Biochemist: The starting design is a 92-residue minibinder against a CopY family transcriptional regulator from Candidatus Diapherotrites.

Target: MELHKIDFEKKGLNSLVGKLESDIMDSLWEKKKATCREVFDAVDKKNDVAYTTITVTMDRMHSKGLIERKIHKGKGGLIYTYSPKYSRMELSEEVSDKFVSFLKDTFGSSSVAYLRKKLK

Starting binder: SDGDLSPEDMAELEKLPNAYSPLMDAALDYKDGGSRERFERKAREFKAEYDKIVKNHPPDSEVVKDAKNELRDAAAKLRGLGLDDYADELLQ

Computed backbone of the complex, before any changes:
Amino acid sequence: MELHKIDFEKKGLNSLVGKLESDIMDSLWEKKKATCREVFDAVDKKNDVAYTTITVTMDRMHSKGLIERKIHKGKGGLIYTYSPKYSRMELSEEVSDKFVSFLKDTFGSSSVAYLRKKLK
Amino acid sequence: SDGDLSPEDMAELEKLPNAYSPLMDAALDYKDGGSRERFERKAREFKAEYDKIVKNHPPDSEVVKDAKNELRDAAAKLRGLGLDDYADELLQ
């Protein structure tokens, strides 16, 4: 899982990914499994984006380890279905692990000890 | 289903989608000022997987038909990103 930038001025998942990615994740958590078309239909009203933007964004989210993809052969070609790789709780745990690792790698173990002290 | 590919042909075909996701990631990065060389390399890698399928199967086979659909879809996505010359080159 790759997270490139944290924007502490934003709330929720939007602080870790762009607004479109956040809305895609919410849609996938609700649907459990969906095609790009199904996601587009769900998020189109909120984002006013082209269908191609949805498909490219979901391909990127898959390559970065945020969502899973299954490929199935249908009548007219390949059918791609996407699902969240993590539940909301599991994603919270993954982000927390990466954040602790970041602190430790950047500032050393004392930063983790300080964080523990601040949490009690 | 009516998309009758052997498991071996399906596994070979899946190499296209597996090369496609890194290509789209590189295209987005390039559009944002990232490495042109990385994007062009990922495009060549994707095209090479396509060329292998076309080379190793009859031109009217189901697997080649599916590969052509995937190539056209990739080109359409590049075009949607404003990378029209690269989309044209990919379809070459």

How does it sit?

Structural biologist: Binder helices 1 and 3 lie across a target helix bearing V56, D59 and R60, and target strands bearing R69, I71, K73, L78 and Y80. All structures and outcomes here are computed, not measured. Each candidate is a swap made in the best design so far, the incumbent, and judged against it.

Biochemist: True or false: E62V weakens predicted binding.

Structural biologist: True, severely. In helix 3, E62 forms a salt bridge with target K73. Valine cannot pair with that charge, and this candidate has no reliable placement on the target.

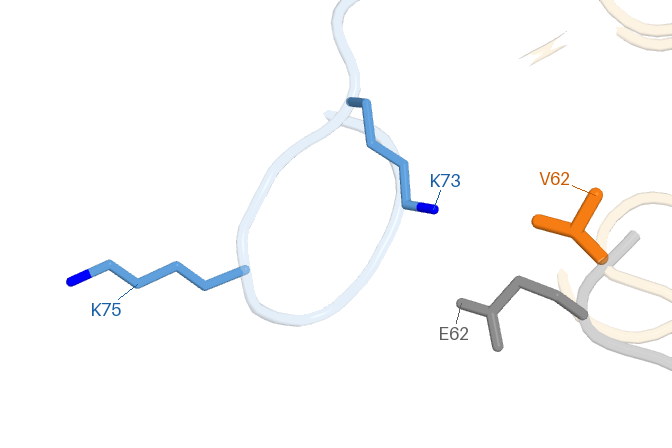
E62V beside target K73 and K75, with the old side chain gray, the new orange and target residues blue. Only one of the repeated predictions is pictured each time, with dashes for its possible hydrogen bonds; the text counts only contacts that most of the models share.

Biochemist: How does L28Q stack up against the incumbent?

Structural biologist: Behind it, in the predictions. Helix 1's L28 rests against target V56 and R60. Glutamine keeps only R60, and binder K77 loses touch with target T52 and V56. A polar amide probably covers the greasy valine poorly.

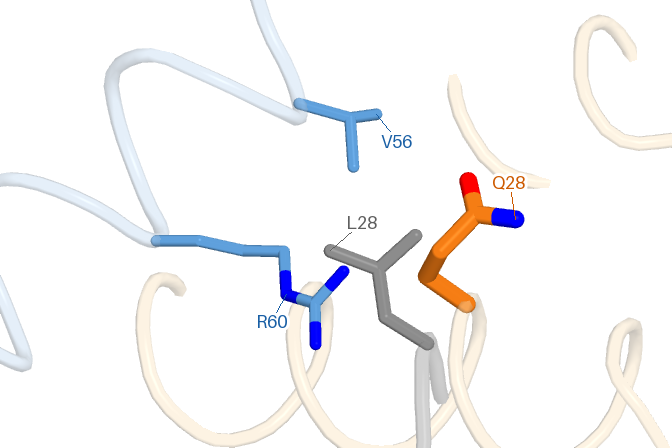
L28Q with target V56 and R60.

Biochemist: Any benefit from D32E?

Structural biologist: Yes, a predicted benefit, so it becomes the incumbent. D32, in helix 1, has no stable target contact, whereas the longer glutamate reaches target R60 for a salt bridge. Binder S21 also gains packing against target D59 and S63, while binder L81 leaves target V56. Either gain might contribute.

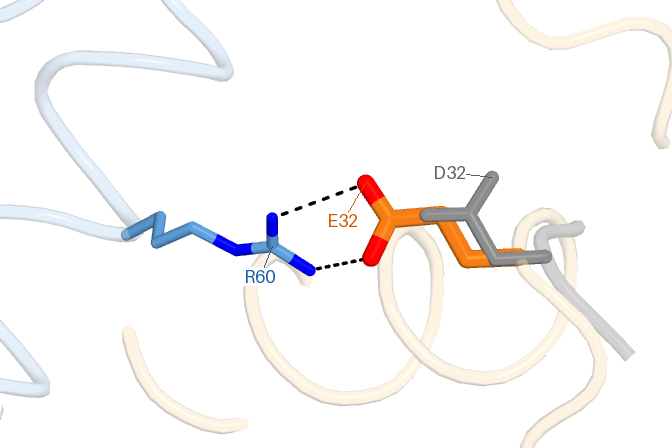
D32E with target R60.

Biochemist: If the binder carried P17A, would modelled binding get stronger?

Structural biologist: Yes, and the swap is kept. Both residues, in helix 1, make a backbone hydrogen bond with target R69 and lie against I71 and Y80. Binder D66 picks up target L78. With local contacts unchanged, alanine may simply suit the helix better than proline.

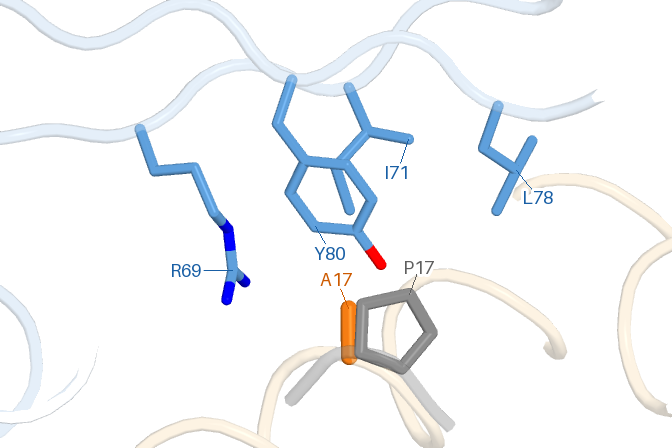
P17A with target R69, I71, L78 and Y80.

Biochemist: Is P22K likely to hurt the interaction?

Structural biologist: Yes, it is predicted to. Either residue only grazes target S63 from helix 1. Binder E14 gains a salt bridge to target R69, but binder S21, D25 and E62 lose packing against target H62, S63 and K73, respectively. The cost may be indirect.

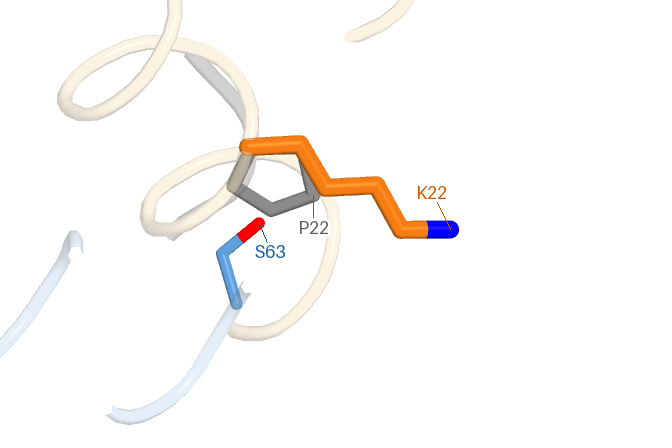
P22K with target S63.

Biochemist: True or false: D2E loosens computed binding.

Structural biologist: False; it is roughly equal. This loop aspartate skims target K73, and glutamate skims K73 and G74, keeping the charge without forming a firm contact.

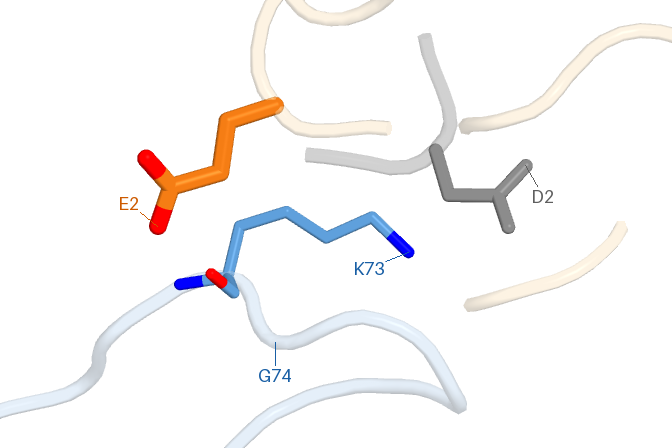
D2E with target K73 and G74, the old binder overlaid on the new pose.

Biochemist: How does S21H compare with the incumbent?

Structural biologist: Far behind in predicted binding. Helix 1's S21 nestles against target D59, H62 and S63 and hydrogen-bonds to H62 and R69. Histidine yields no trustworthy pose, probably because its ring is too big for that space.

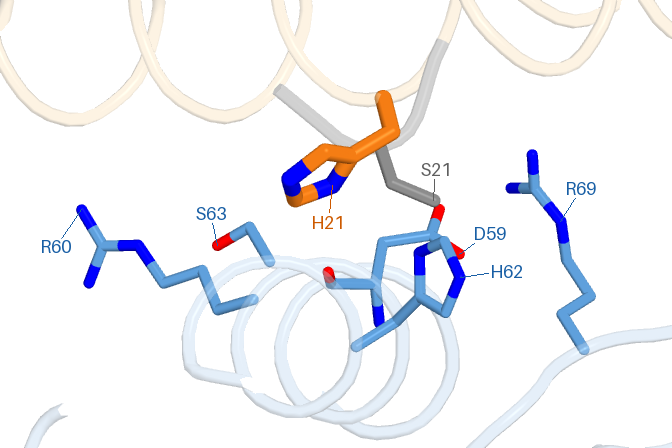
S21H with target D59, R60, H62, S63 and R69.

Biochemist: Any benefit from E62V, now alongside D32E and P17A?

Structural biologist: No predicted benefit, and no harm. The salt bridge to target K73 gives way to a glancing touch, and binder D66 loses target L78. Since this swap is so damaging in the starting design, the retained swaps may make the bridge dispensable. E62 stays.

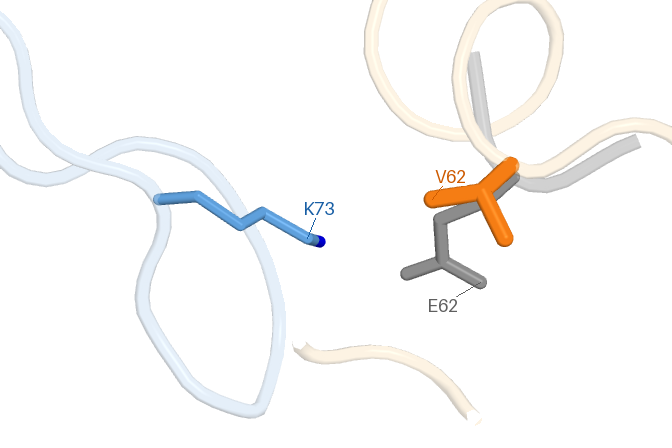
E62V with target K73.

Biochemist: Would Y20M strengthen modelled binding?

Structural biologist: Yes, and this candidate takes over. In helix 1, tyrosine presses against target D59, which methionine hardly reaches. Binder M10 and L81 gain packing against target L78 and V56, respectively, and binder N69 gains a hydrogen bond to target G76's backbone. A slimmer, flexible side chain may let both helices settle.

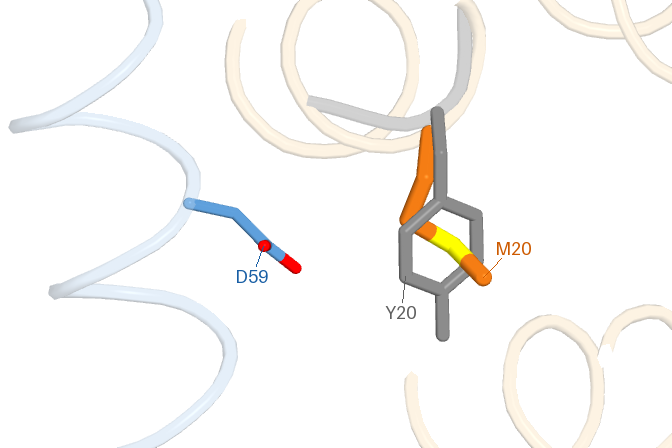
Y20M with target D59.

Biochemist: Should I expect E14D to hurt?

Structural biologist: No, predicted binding stays about the same. This helix 1 position goes from brushing target I71 to resting against it, without displacing the incumbent.

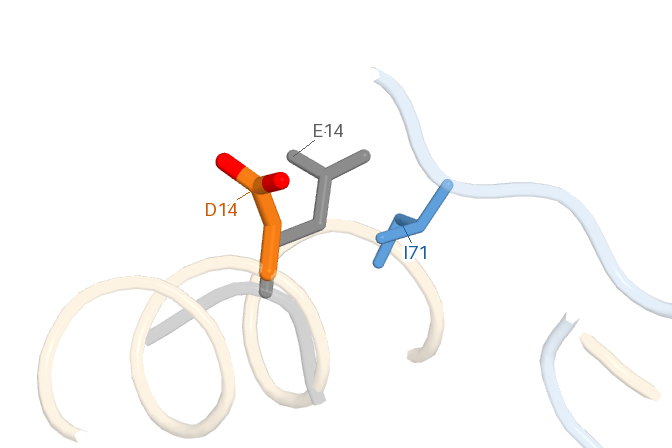
E14D with target I71.

Biochemist: True or false: the S21Q candidate is predicted to bind less tightly.

Structural biologist: True, by a wide margin. Glutamine keeps serine's hydrogen bonds to target H62 and R69 and adds others to D59 and Y82, while packing shifts from target S63 to R69. Those contacts alone don't explain the drop; as with histidine, crowding is plausible.

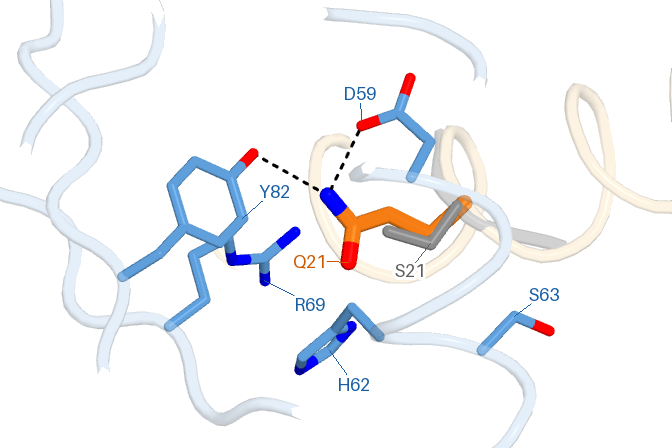
S21Q with target D59, H62, S63, R69 and Y82.

Biochemist: Where does E70L stand against the incumbent?

Structural biologist: Roughly level, as modelled. Leucine preserves this helix 3 position's packing against target L78 and Y80 but drops the hydrogen bond to Y80. Binder D66 gains target L78, while binder N69 loses its bond to target G76. Nonpolar contact may offset the lost bonds.

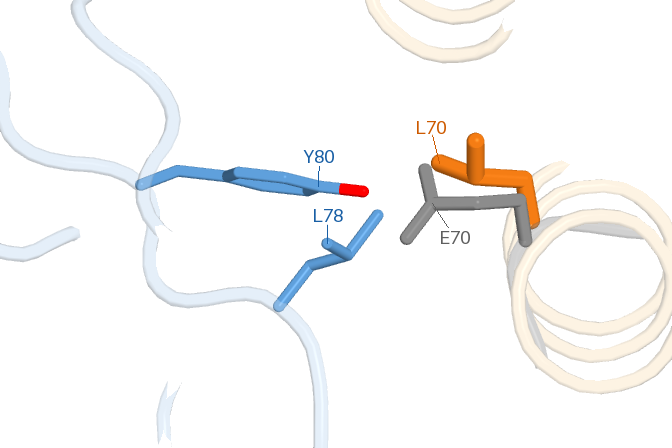
E70L with target L78 and Y80.

Biochemist: Any gain from G3D?

Structural biologist: Neither gain nor loss is predicted. The loop glycine scarcely meets target K73; aspartate leans against it but forms no salt bridge.

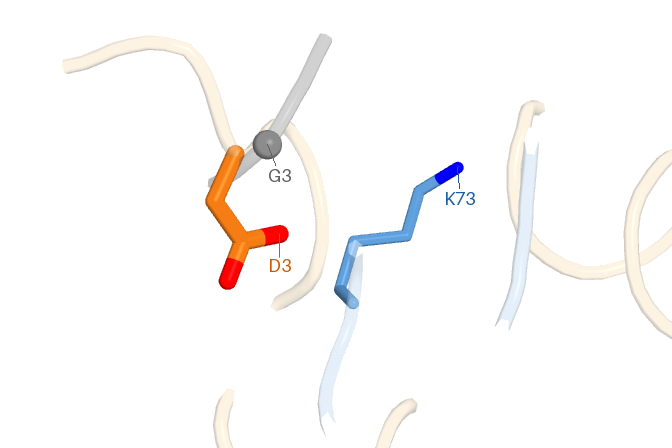
G3D with target K73.

Biochemist: With K77N, would computed binding get stronger?

Structural biologist: No, it would weaken. From helix 3, lysine lies along target T55 and V56 and forms a salt bridge with D59. Asparagine hydrogen-bonds to T55 and still touches V56, but loses the bridge, which probably matters more. Binder S21 and D25 also shed some packing.

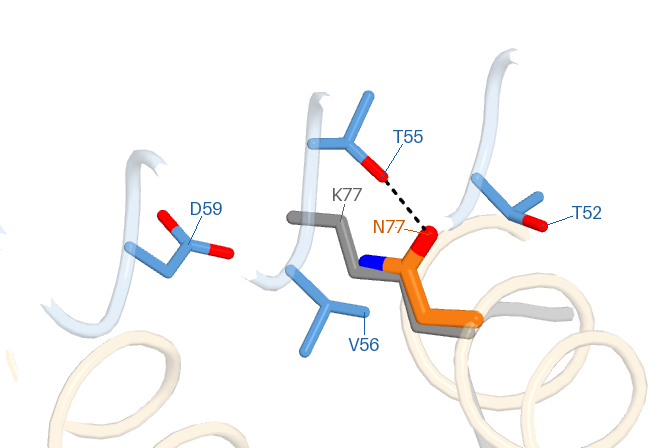
K77N with target T52, T55, V56 and D59.

Biochemist: Is M24K likely to do harm?

Structural biologist: Yes, the predicted harm is large. Helix 1's M24 covers target V56 and D59, and with lysine no dependable pose emerges. Burying a charge beside valine probably costs more than the nearby aspartate can repay.

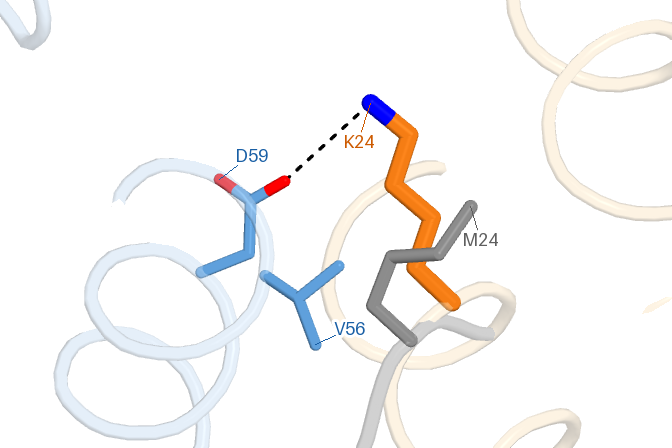
M24K with target V56 and D59.

Biochemist: True or false: M20W weakens modelled binding.

Structural biologist: True, greatly. Tryptophan turns methionine's faint touch on target D59 into packing and a hydrogen bond. However, binder N18 loses its hydrogen bond to target R69, and binder M10 and M24 lose target L78 and V56, respectively. Like tyrosine, a bulky ring here may keep other residues from seating.

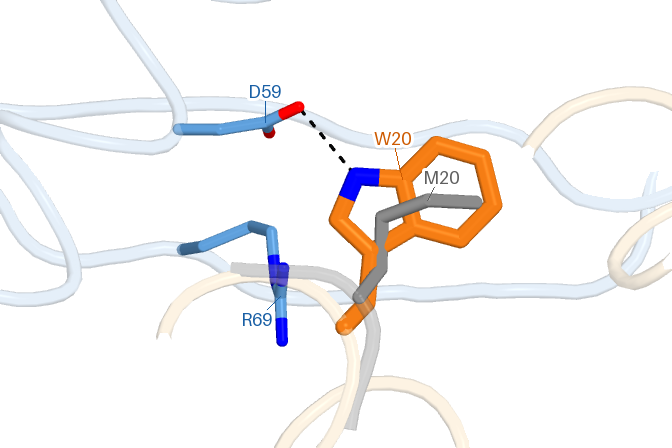
M20W with target D59 and R69.

Biochemist: How does E32N stack up?

Structural biologist: About level in the predictions, so E32 stays. Asparagine gives up the salt bridge to target R60 and finds no lasting contact. Binder D25 gains a backbone hydrogen bond with that arginine, and binder M10 loses target L78. That casts doubt on the bridge alone explaining D32E's benefit.

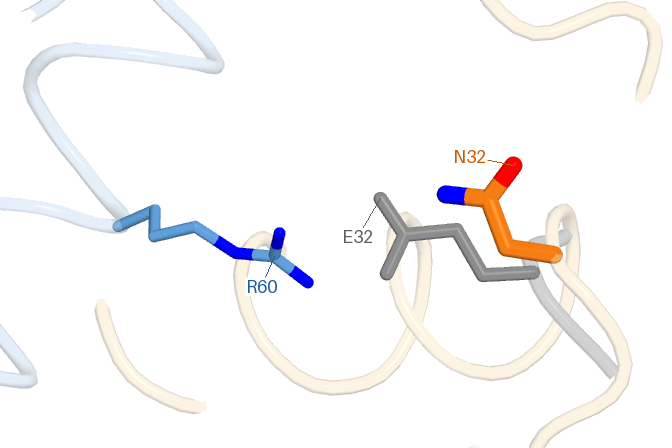
E32N with target R60.

Biochemist: Any benefit from D2T?

Structural biologist: None predicted, and no penalty. Neither residue at this loop position holds a consistent target contact.

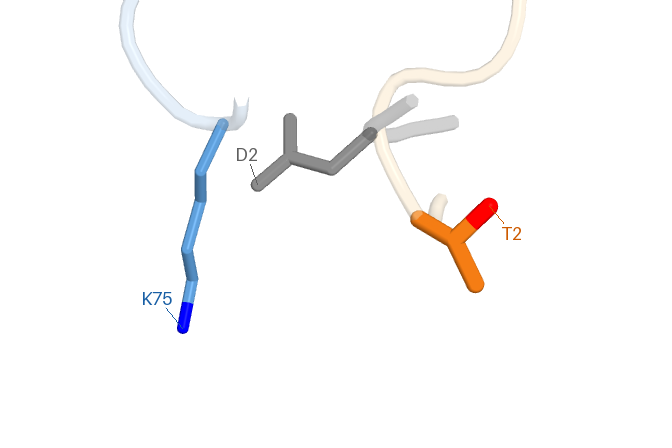
D2T with target K75.

Biochemist: If the binder carried S21K, would predicted binding improve?

Structural biologist: No, it would fall sharply. Serine's hydrogen bonds to target H62 and R69 give way to a complex too uncertain to interpret. Histidine, glutamine and lysine differ chemically but are all larger than serine, which suggests a size limit.

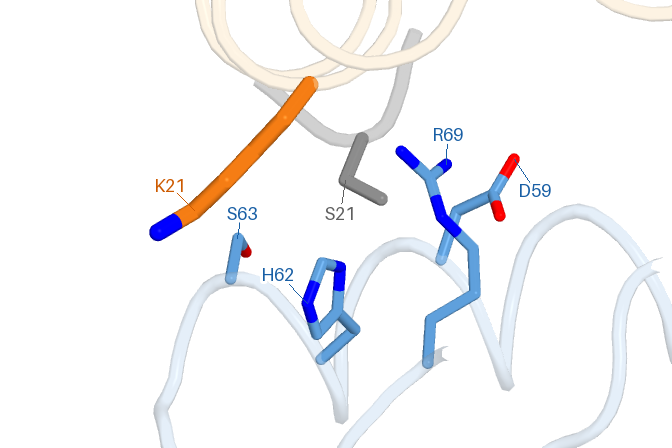
S21K with target D59, H62, S63 and R69.

Biochemist: Which design comes out best?

Structural biologist: The one carrying D32E, P17A and Y20M. It is predicted to bind far better than the start, with a confidently modelled interface.

Final binder: SDGDLSPEDMAELEKLANAMSPLMDAALDYKEGGSRERFERKAREFKAEYDKIVKNHPPDSEVVKDAKNELRDAAAKLRGLGLDDYADELLQ

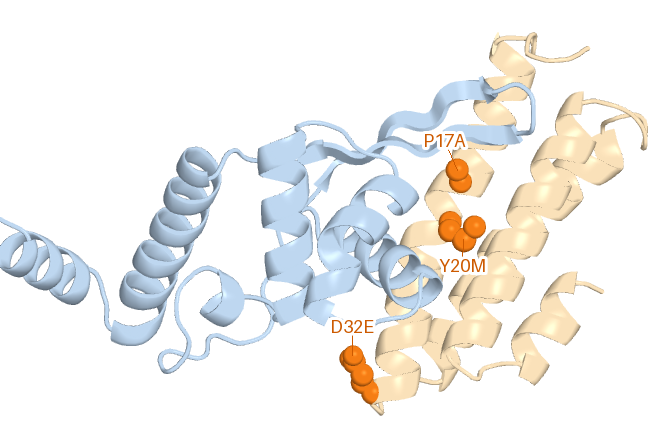
The final complex, target pale blue and binder pale orange, with the side chains changed by P17A, Y20M and D32E as orange spheres.

Biochemist: So what does this target want from a binder?

Structural biologist: The predictions favor a closely seated helix 1: alanine over proline at 17, methionine over a large ring at 20, and a small serine at 21 bonding to target H62 and R69. They favor nonpolar M24 and L28 over target V56, and helix 3's long, positive K77 reaching target D59.

Around that core, binder M10, L13 and E70 cover target L78. Binder acids at 25, 29 and 32 pair with target R60, and those at 62 and 66 with target K73, though the bridges from 32 and 62 appear dispensable in some backgrounds. The swaps at binder positions 2, 3 and 14 make little difference. The changes to avoid, by these predictions, are bulk at 20 or 21, lysine at 22 or 24, a polar residue at 28 and a short, neutral one at 77, even when they add hydrogen bonds.